User: The target is ATP synthase subunit delta from Pseudoalteromonas translucida.

Target sequence: MSELTTIARPYAKAAFELAVEKGTIESWNEMLFFAGHVASNEKASALLAGMPTATTQAELFIQICAEQLNEQGQNLVKVMAENGRLIALPAVAQLFAKFKAEYDKEIDVDVISATPLVAAQQESLVAALEKRFARKVKLNCSEDAAVVGGLIIKAGDTVIDGSIRGKLNRLATTLQS

Starting minibinder: SRAFRLRVLLIKREVLQNVLGLLRAREKALKKQGPRSRREQRRNREFIDRFEFDLARAERQIAEVRAQ

Backbone model:
């Protein structure tokens, strides 16, 4: 882990936690992607180094980013500039993308049924499970004749045993609550 | 100053050009993955469109400063 990555981690974590809370992970990822490239640009770095205060560095950085930073992104830049840590912005962007990738990881959900699920049933089940777990879901469907009149769903340590069509509606309702 | 403002705009244009190059390469890679990456293709295209709009704006601003 680089020194810049260590410096960047609290900023990346704070931004990511806010992004999860506000449902703005995609917009934060794009803002930090752009800001990281501004911070890495040799001409931008040289111009920033000529600024006499943290305030003027932040103002210049925000001016270069312009429309790419919303108010929250601008506030992060101001805080990082105050601490002399704008040089860590590329590492912040990299760590945020890493946190996003872990957050977006699919949870494997094994579905065992007596008959194959059609695409519409799979889509409905995925939507319900994704809402319930706040994670992307990958269905691994299999057939087992021993599953009489029903459907077994294994999501991590959670196992749900029931028939598919009638109980799929109840399962979707329970997962949405 | 005019010269300083122009330097800022030229840097902004350069970063936008570099970022667009990266996003266009990503679009090409995502298209090779086919329909399984359709959501990511749409998101990537939306960001390309946003940055293309901003690049055009930066180029107009550069032209305006140079005309002064």
């Amino acid at each position: 882990m680089s020194e810049l990555t260590t410096i960047a981690r609290p900023y990346a974590k704070a931004a990511f936690e806010l992004a999860v809370e506000k449902g703005t992970i995609e917009s934060w990822n794009e803002m930090l992607f752009f800001a990281g490239h501004v911070a890495s640009n040799e001409k931008a770095s040289a111009l920033l180094a000529g600024m006499p205060t943290a305030t003027t560095q932040a103002e210049l950085f925000i001016q270069i980013c312009a429309e790419q930073l919303n108010e929250q992104g601008q506030n992060l830049v101001k805080v990082m500039a105050e601490n002399g840590r704008l040089i860590a912005l590329p590492a912040v962007a990299q760590l945020f993308a890493k946190f996003k990738a872990e957050y977006d990881k699919e949870i494997d959900v094994d579905v065992i049924s007596a008959t194959p699920l059609v695409a519409a049933q799979q889509e409905s089940l995925v939507a319900a499970l994704e809402k319930r777990f706040a994670r992307k879901v990958k269905l691994n469907c299999s057939e087992d004749a021993a599953v009489v009149g029903g459907l077994i769903i294994k999501a991590g340590d959670t196992v749900i045993d029931g028939s598919i069509r009638g109980k799929l509606n109840r399962l979707a309702t329970t997962l949405q609550s | 100053s005019r010269a300083f403002r122009l330097r800022v705009l030229l840097i902004k244009r350069e970063v936008l050009q570099n970022v667009l190059g990266l996003l266009r390469a990503r679009e090409k890679a995502l298209k090779k993955q086919g329909p399984r990456s359709r959501r990511e293709q749409r998101r990537n295209r939306e960001f390309i469109d946003r940055f293309e709009f901003d690049l055009a704006r930066a180029e107009r601003q550069i032209a305006e400063v140079r005309a002064q």

Reply: Every structure and outcome here is computed by a predictive model, and none is measured in an assay.

User: Binder I11, in the first helix, rests against the target's K43, A44 and L47. True or false: I11Y is predicted to cost the binder some of its binding.

Reply: True, a great deal of predicted binding is lost, so the starting design remains the baseline. The variant cannot be placed reliably on the target. A tyrosine ring is probably too bulky for the space that isoleucine fills.

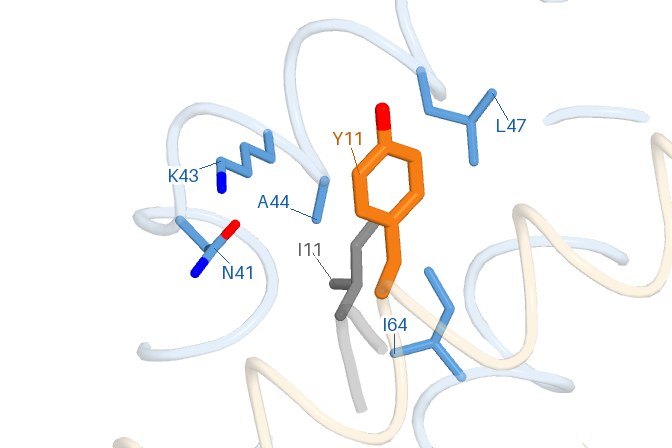
I11Y near target K43, A44 and L47, with the old side chain gray, the new one orange and target residues blue. Each close-up shows one of several predicted models, with close polar atoms joined by dashes; the text goes by what most predictions agree on, which may be fewer bonds.

User: Binder R57, in the second helix, lies along target E67 and forms a salt bridge with it. Would R57Y help or hurt the modelled interaction?

Reply: Hurt, badly, and the baseline stands. No dependable binding arrangement emerges. Tyrosine can donate a hydrogen bond, but it lacks the positive charge that likely suits E67.

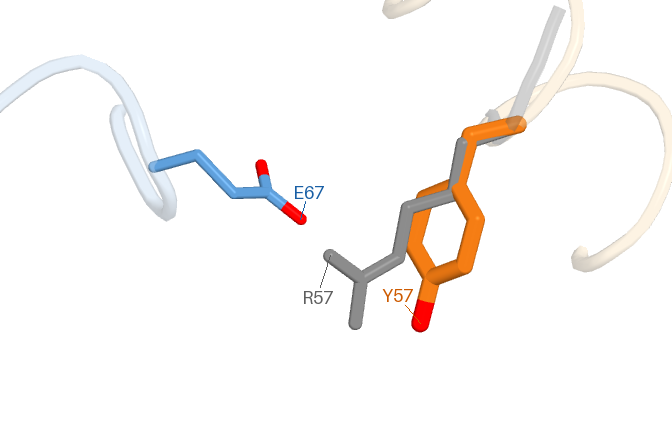
R57Y overlaid on the baseline pose, with target E67.

User: Would the binder be expected to bind better or worse after R57M, at that same contact with E67?

Reply: Much worse in the prediction, so R57 stays. The placement is again uncertain. Methionine is long and flexible like arginine but uncharged, which suggests that reach alone is not enough.

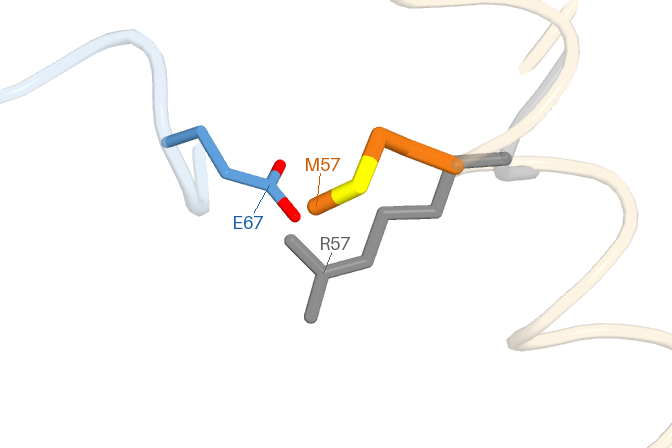
R57M overlaid on the baseline pose, with target E67.

User: Binder L22, in the first helix, only grazes target F33 and H37. Tell me whether the L22T variant gains or loses predicted affinity.

Reply: Neither; predicted affinity is about the same, and the baseline keeps L22. Threonine sits against F33, and binder R39 is no longer close to the like-charged target K136. This position seems peripheral enough to accept a smaller, more polar residue.

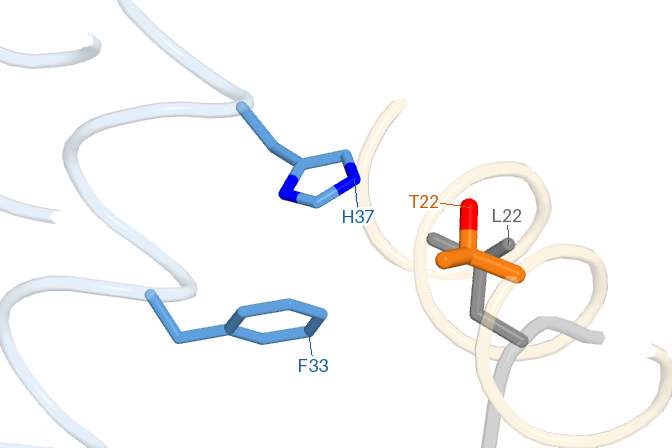
L22T beside target F33 and H37.

User: Binder V15 nestles among target F34, H37, V38 and N41, while R57 pairs with E67. True or false: V15I with R57K would cost the binder some predicted binding.

Reply: True, the predicted loss is large, and neither is kept. The binder shifts, I15 retains H37, V38 and N41 but loses F34, and K57 only brushes E67. The extra carbon may crowd position 15, or lysine may be a poor stand-in for arginine's broad charged tip. The pair cannot separate these explanations.

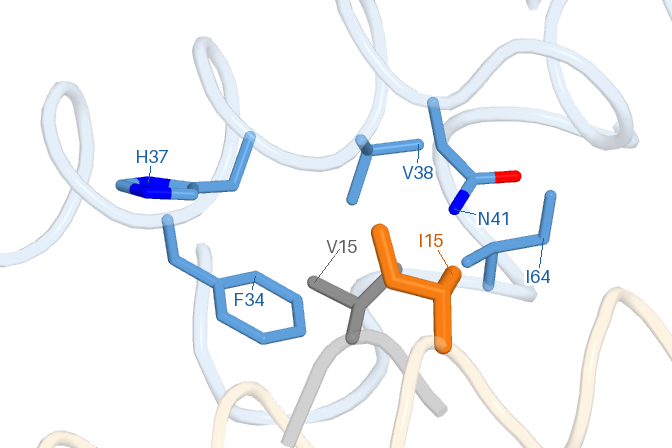
V15I among target F34, H37, V38 and N41.

User: Binder V8, in the first helix, contacts target Q63 and I64. Would V8L help or hurt the modelled interaction?

Reply: Hurt, by a wide margin, so V8 stays. The model finds no convincing fit. Leucine is also hydrophobic but reaches farther, and may keep the helix from settling against the target.

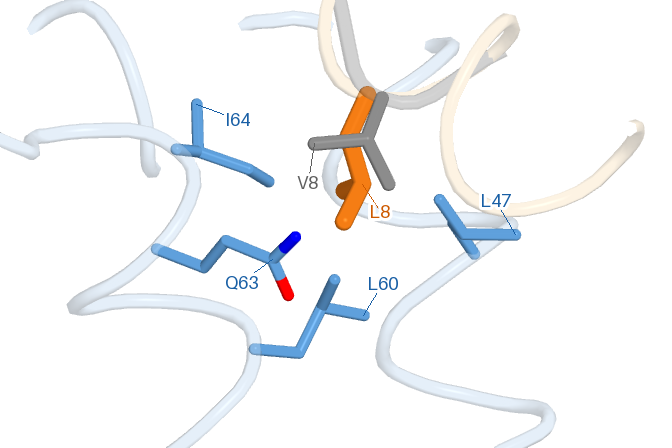
V8L overlaid on the baseline pose, near target Q63 and I64.

User: Binder F4 leans on target L47 and L60. Would the binder be expected to bind better or worse after F4W?

Reply: Far worse, as modelled, and the baseline is unchanged. There is no trustworthy pose to inspect. The two leucines offer a nonpolar surface that seems to match a phenyl ring better than tryptophan's larger double ring.

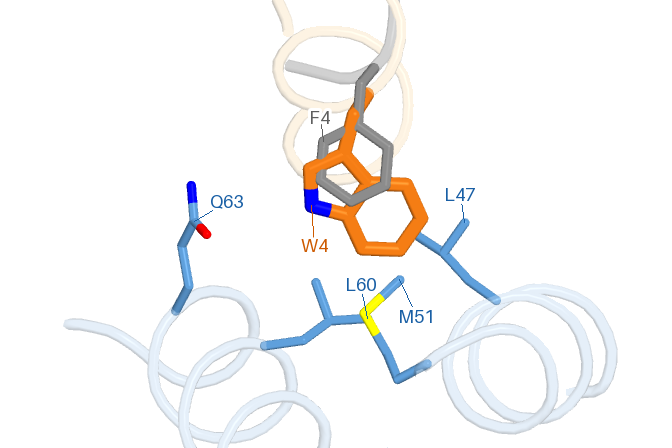
F4W overlaid on the baseline pose, near target L47 and L60.

User: Back at the binder's salt bridge to target E67, tell me whether the R57H variant gains or loses predicted affinity.

Reply: It loses much of its predicted affinity and is set aside. Its position on the target is unresolved. Histidine is shorter than arginine and mostly neutral at physiological pH, so it probably cannot sustain the bridge.

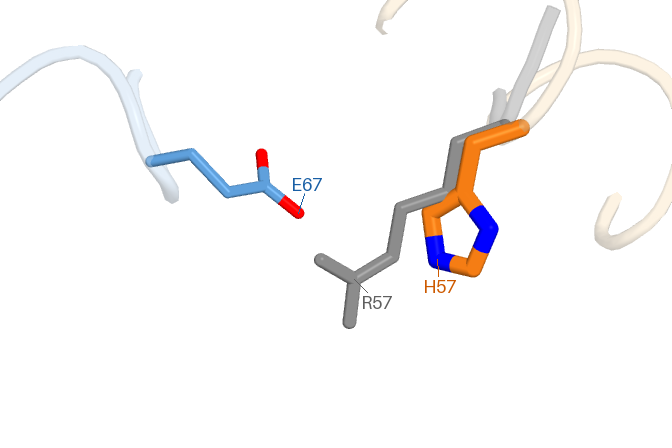
R57H overlaid on the baseline pose, with target E67.

User: True or false: R57D, facing the same glutamate, would cost the binder some predicted binding.

Reply: True, predicted binding falls steeply, and R57 remains. No reliable complex appears. Aspartate would turn attraction into repulsion, with binder D54 already near E67. Neutral replacements also fare badly, so losing arginine may be explanation enough.

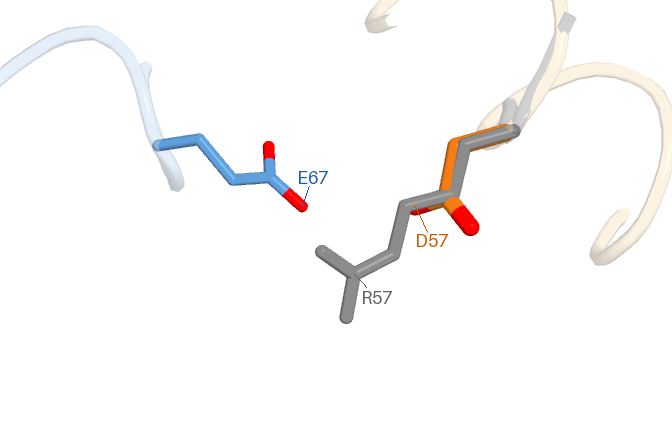
R57D overlaid on the baseline pose, with target E67.

User: Binder R43, in the second helix, lies against target E26 and makes a salt bridge with it, while also sitting near the target's positive K100 and K136. Would R43K help or hurt the modelled interaction?

Reply: Hurt, severely, so R43 stays. The model cannot settle on a pose. Since lysine preserves the charge, arginine's longer reach and its ability to make several hydrogen bonds may be what matters.

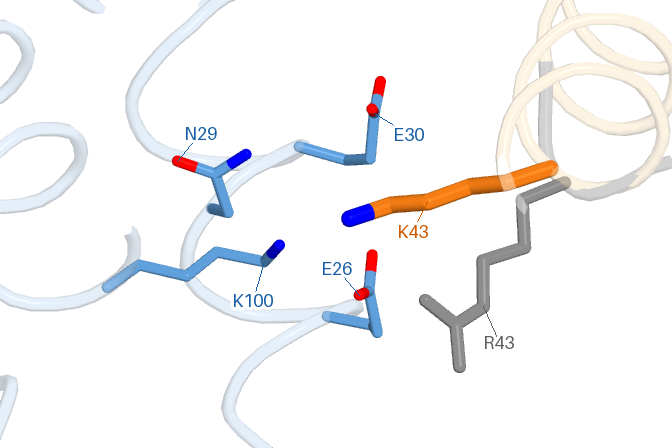
R43K overlaid on the baseline pose, near target E26, E30 and K100.

User: Binder F4 covers target L47 and L60, and binder E14 has a hydrogen bond to N41 and a salt bridge to K43. Would the binder be expected to bind better or worse after F4T with E14Q?

Reply: The prediction is far worse, and both are dropped. The docking is too uncertain to read. Threonine gives up most of the nonpolar surface and glutamine gives up the charge, so either or both could be responsible.

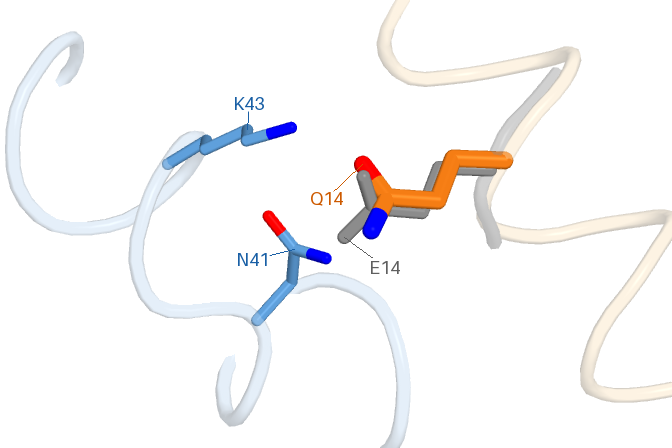
E14Q overlaid on the baseline pose, near target N41 and K43.

User: Binder L22 lightly touches target F33 and H37, and binder R50 has no consistent partner. Tell me whether the variant with L22I and R50Y gains or loses predicted affinity.

Reply: It loses predicted affinity heavily, and the baseline holds. I22 just grazes H37, while Y50 lies against target E30 and Q68 and hydrogen-bonds to Q68. Binder R43 stops resting against E26, though their salt bridge survives. The new contacts do not explain the loss. Removing a positive charge near E30 might contribute, but neither substitution is tested alone.

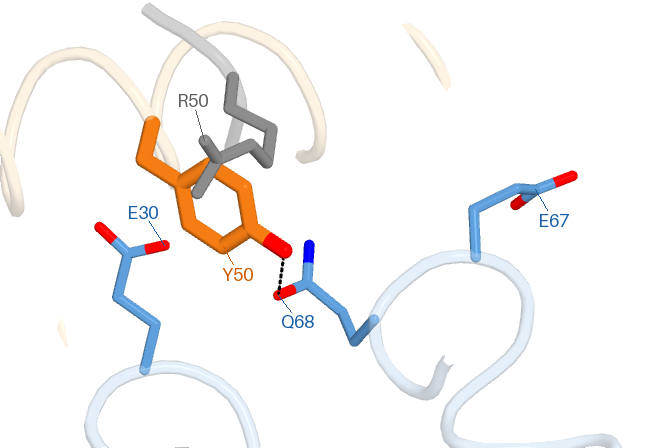
R50Y near target E30, E67 and Q68.

User: Binder F47, in the second helix, lies against target E30. True or false: F47Q would cost the binder some predicted binding.

Reply: False; it gains predicted binding, and F47Q joins the baseline. Q47 makes only light contact with E30 and F33, while binder K12 now reaches target A66 and binder F51 reaches E30. A polar amide is plausibly a better neighbor for glutamate than a phenyl ring, and its smaller size may let the helices settle.

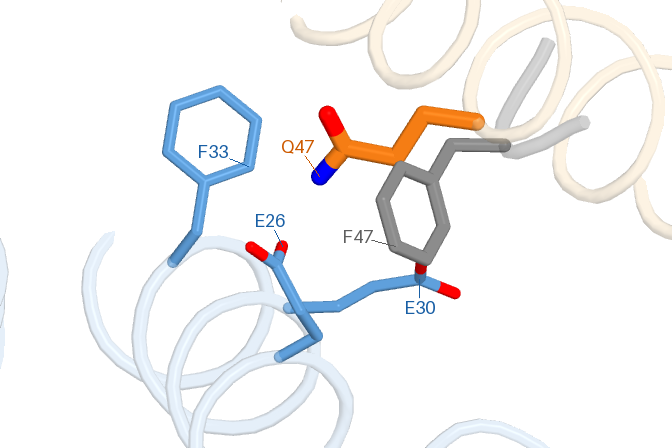
F47Q near target E26, E30 and F33.

User: Binder K12, in the first helix, now touches target A66 and forms a salt bridge with E67. Would K12R help or hurt the modelled interaction?

Reply: Help, and K12R is carried forward. R12 hydrogen-bonds to the backbone of target I64 and C65 and to Q68, and lies against I64 and A66. Its salt bridge to E67 is absent here, and binder R57 no longer lies along that residue. Arginine's several hydrogen-bond donors likely suit the backbone oxygens exposed where the target's helix turns into a loop.

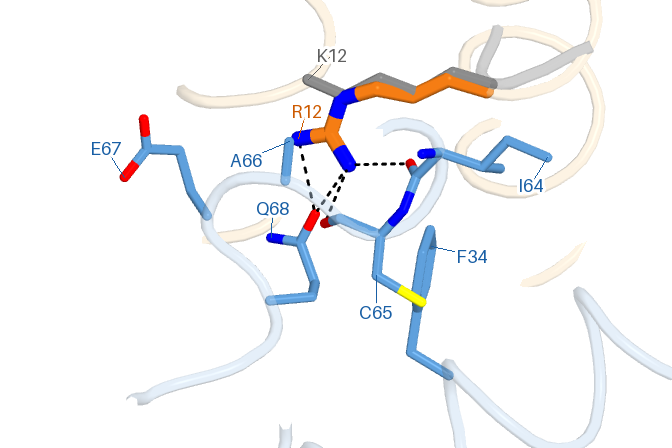
K12R with target I64, C65, A66, E67 and Q68.

User: Binder N18 skims target H37, and binder F51 contacts E30, F34 and Q68. Would the binder be expected to bind better or worse after N18R with F51L?

Reply: Better, by the prediction, and both enter the baseline. R18 still only skims H37, and L51 keeps just a faint contact with Q68. Binder R12 gains a salt bridge to E67 and Q47 rests more fully on E30, although binder D54 comes near the like-charged E67. The smaller leucine may let its neighbors fit better, or the added positive charge may suit this acidic face, but neither substitution can be credited alone.

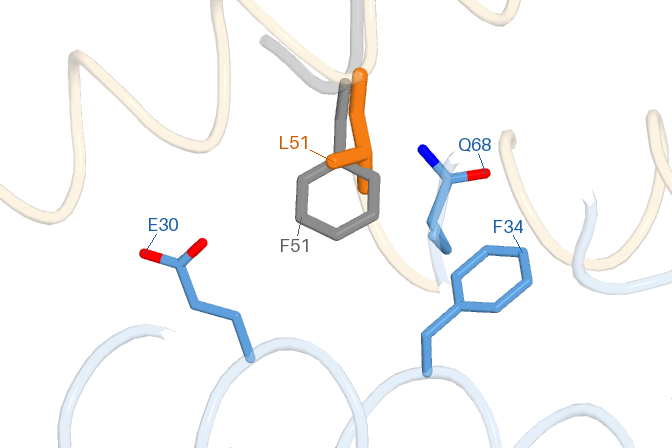
F51L near target E30, F34 and Q68.

User: Binder E14 hydrogen-bonds to target N41 and pairs with K43, while binder L23 has no regular contact in this baseline. Tell me whether the variant with E14Y and L23I gains or loses predicted affinity.

Reply: It loses a great deal of predicted affinity, and neither is kept. The binder adopts a different pose, with Y14 against target F34 and I23 brushing L47. Losing E14's polar links may unseat the first helix, though L23I could contribute.

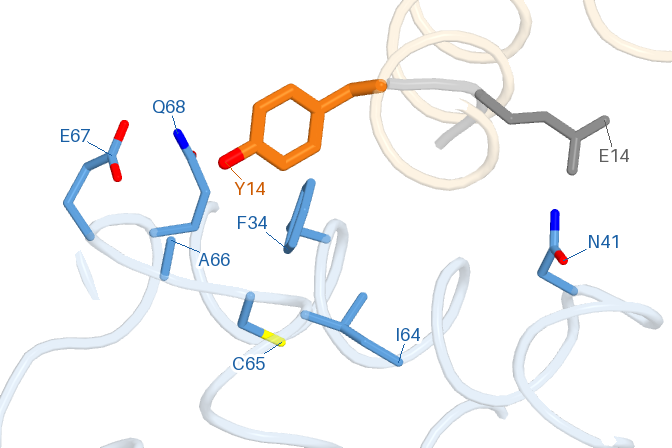
E14Y with target F34, N41 and residues I64 through Q68.

User: Which design is best overall, and what does this target want from a binder?

Reply: The best carries K12R, N18R, F47Q and F51L. It is predicted to bind far better than the start, with a confidently modelled interface.

Final sequence: SRAFRLRVLLIRREVLQRVLGLLRAREKALKKQGPRSRREQRRNREQIDRLEFDLARAERQIAEVRAQ

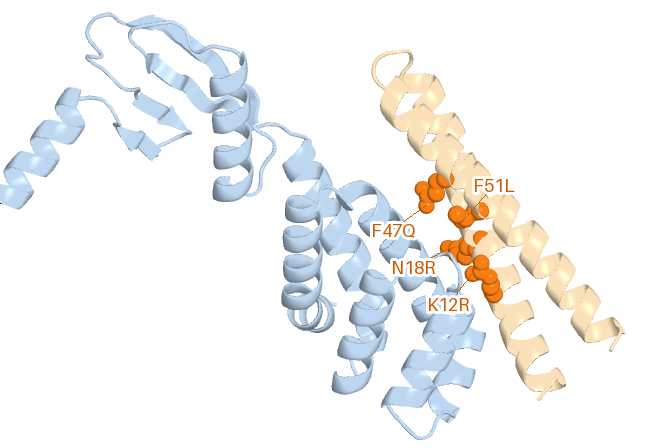
The final complex, with the target pale blue, the binder pale orange and side chains that differ from the start as orange spheres.

The predictions favor a first helix with closely fitted hydrophobic side chains: F4 against target L47, M51 and L60, I11 against A44, L47 and I64, and V15, L16 and V19 around F34 and its neighbors. Enlarging positions 4, 8 or 11 fares badly, whereas position 22 tolerates threonine.

Around that core, they favor arginine at binder position 12 for the target's I64 to Q68 stretch, at 43 for E26 and at 57 for E67. Lysine does less well at 12 and 43, so charge alone seems insufficient. Binder R50 also pairs with target E30 in the final model, and E14 links to N41 and K43, though neither is changed in isolation.

Beside target E30, the predictions prefer glutamine to phenylalanine at binder position 47, and they favor L51 and R18 as a pair. They argue against adding bulk to the hydrophobic core and against giving up the arginines that face the target's glutamates.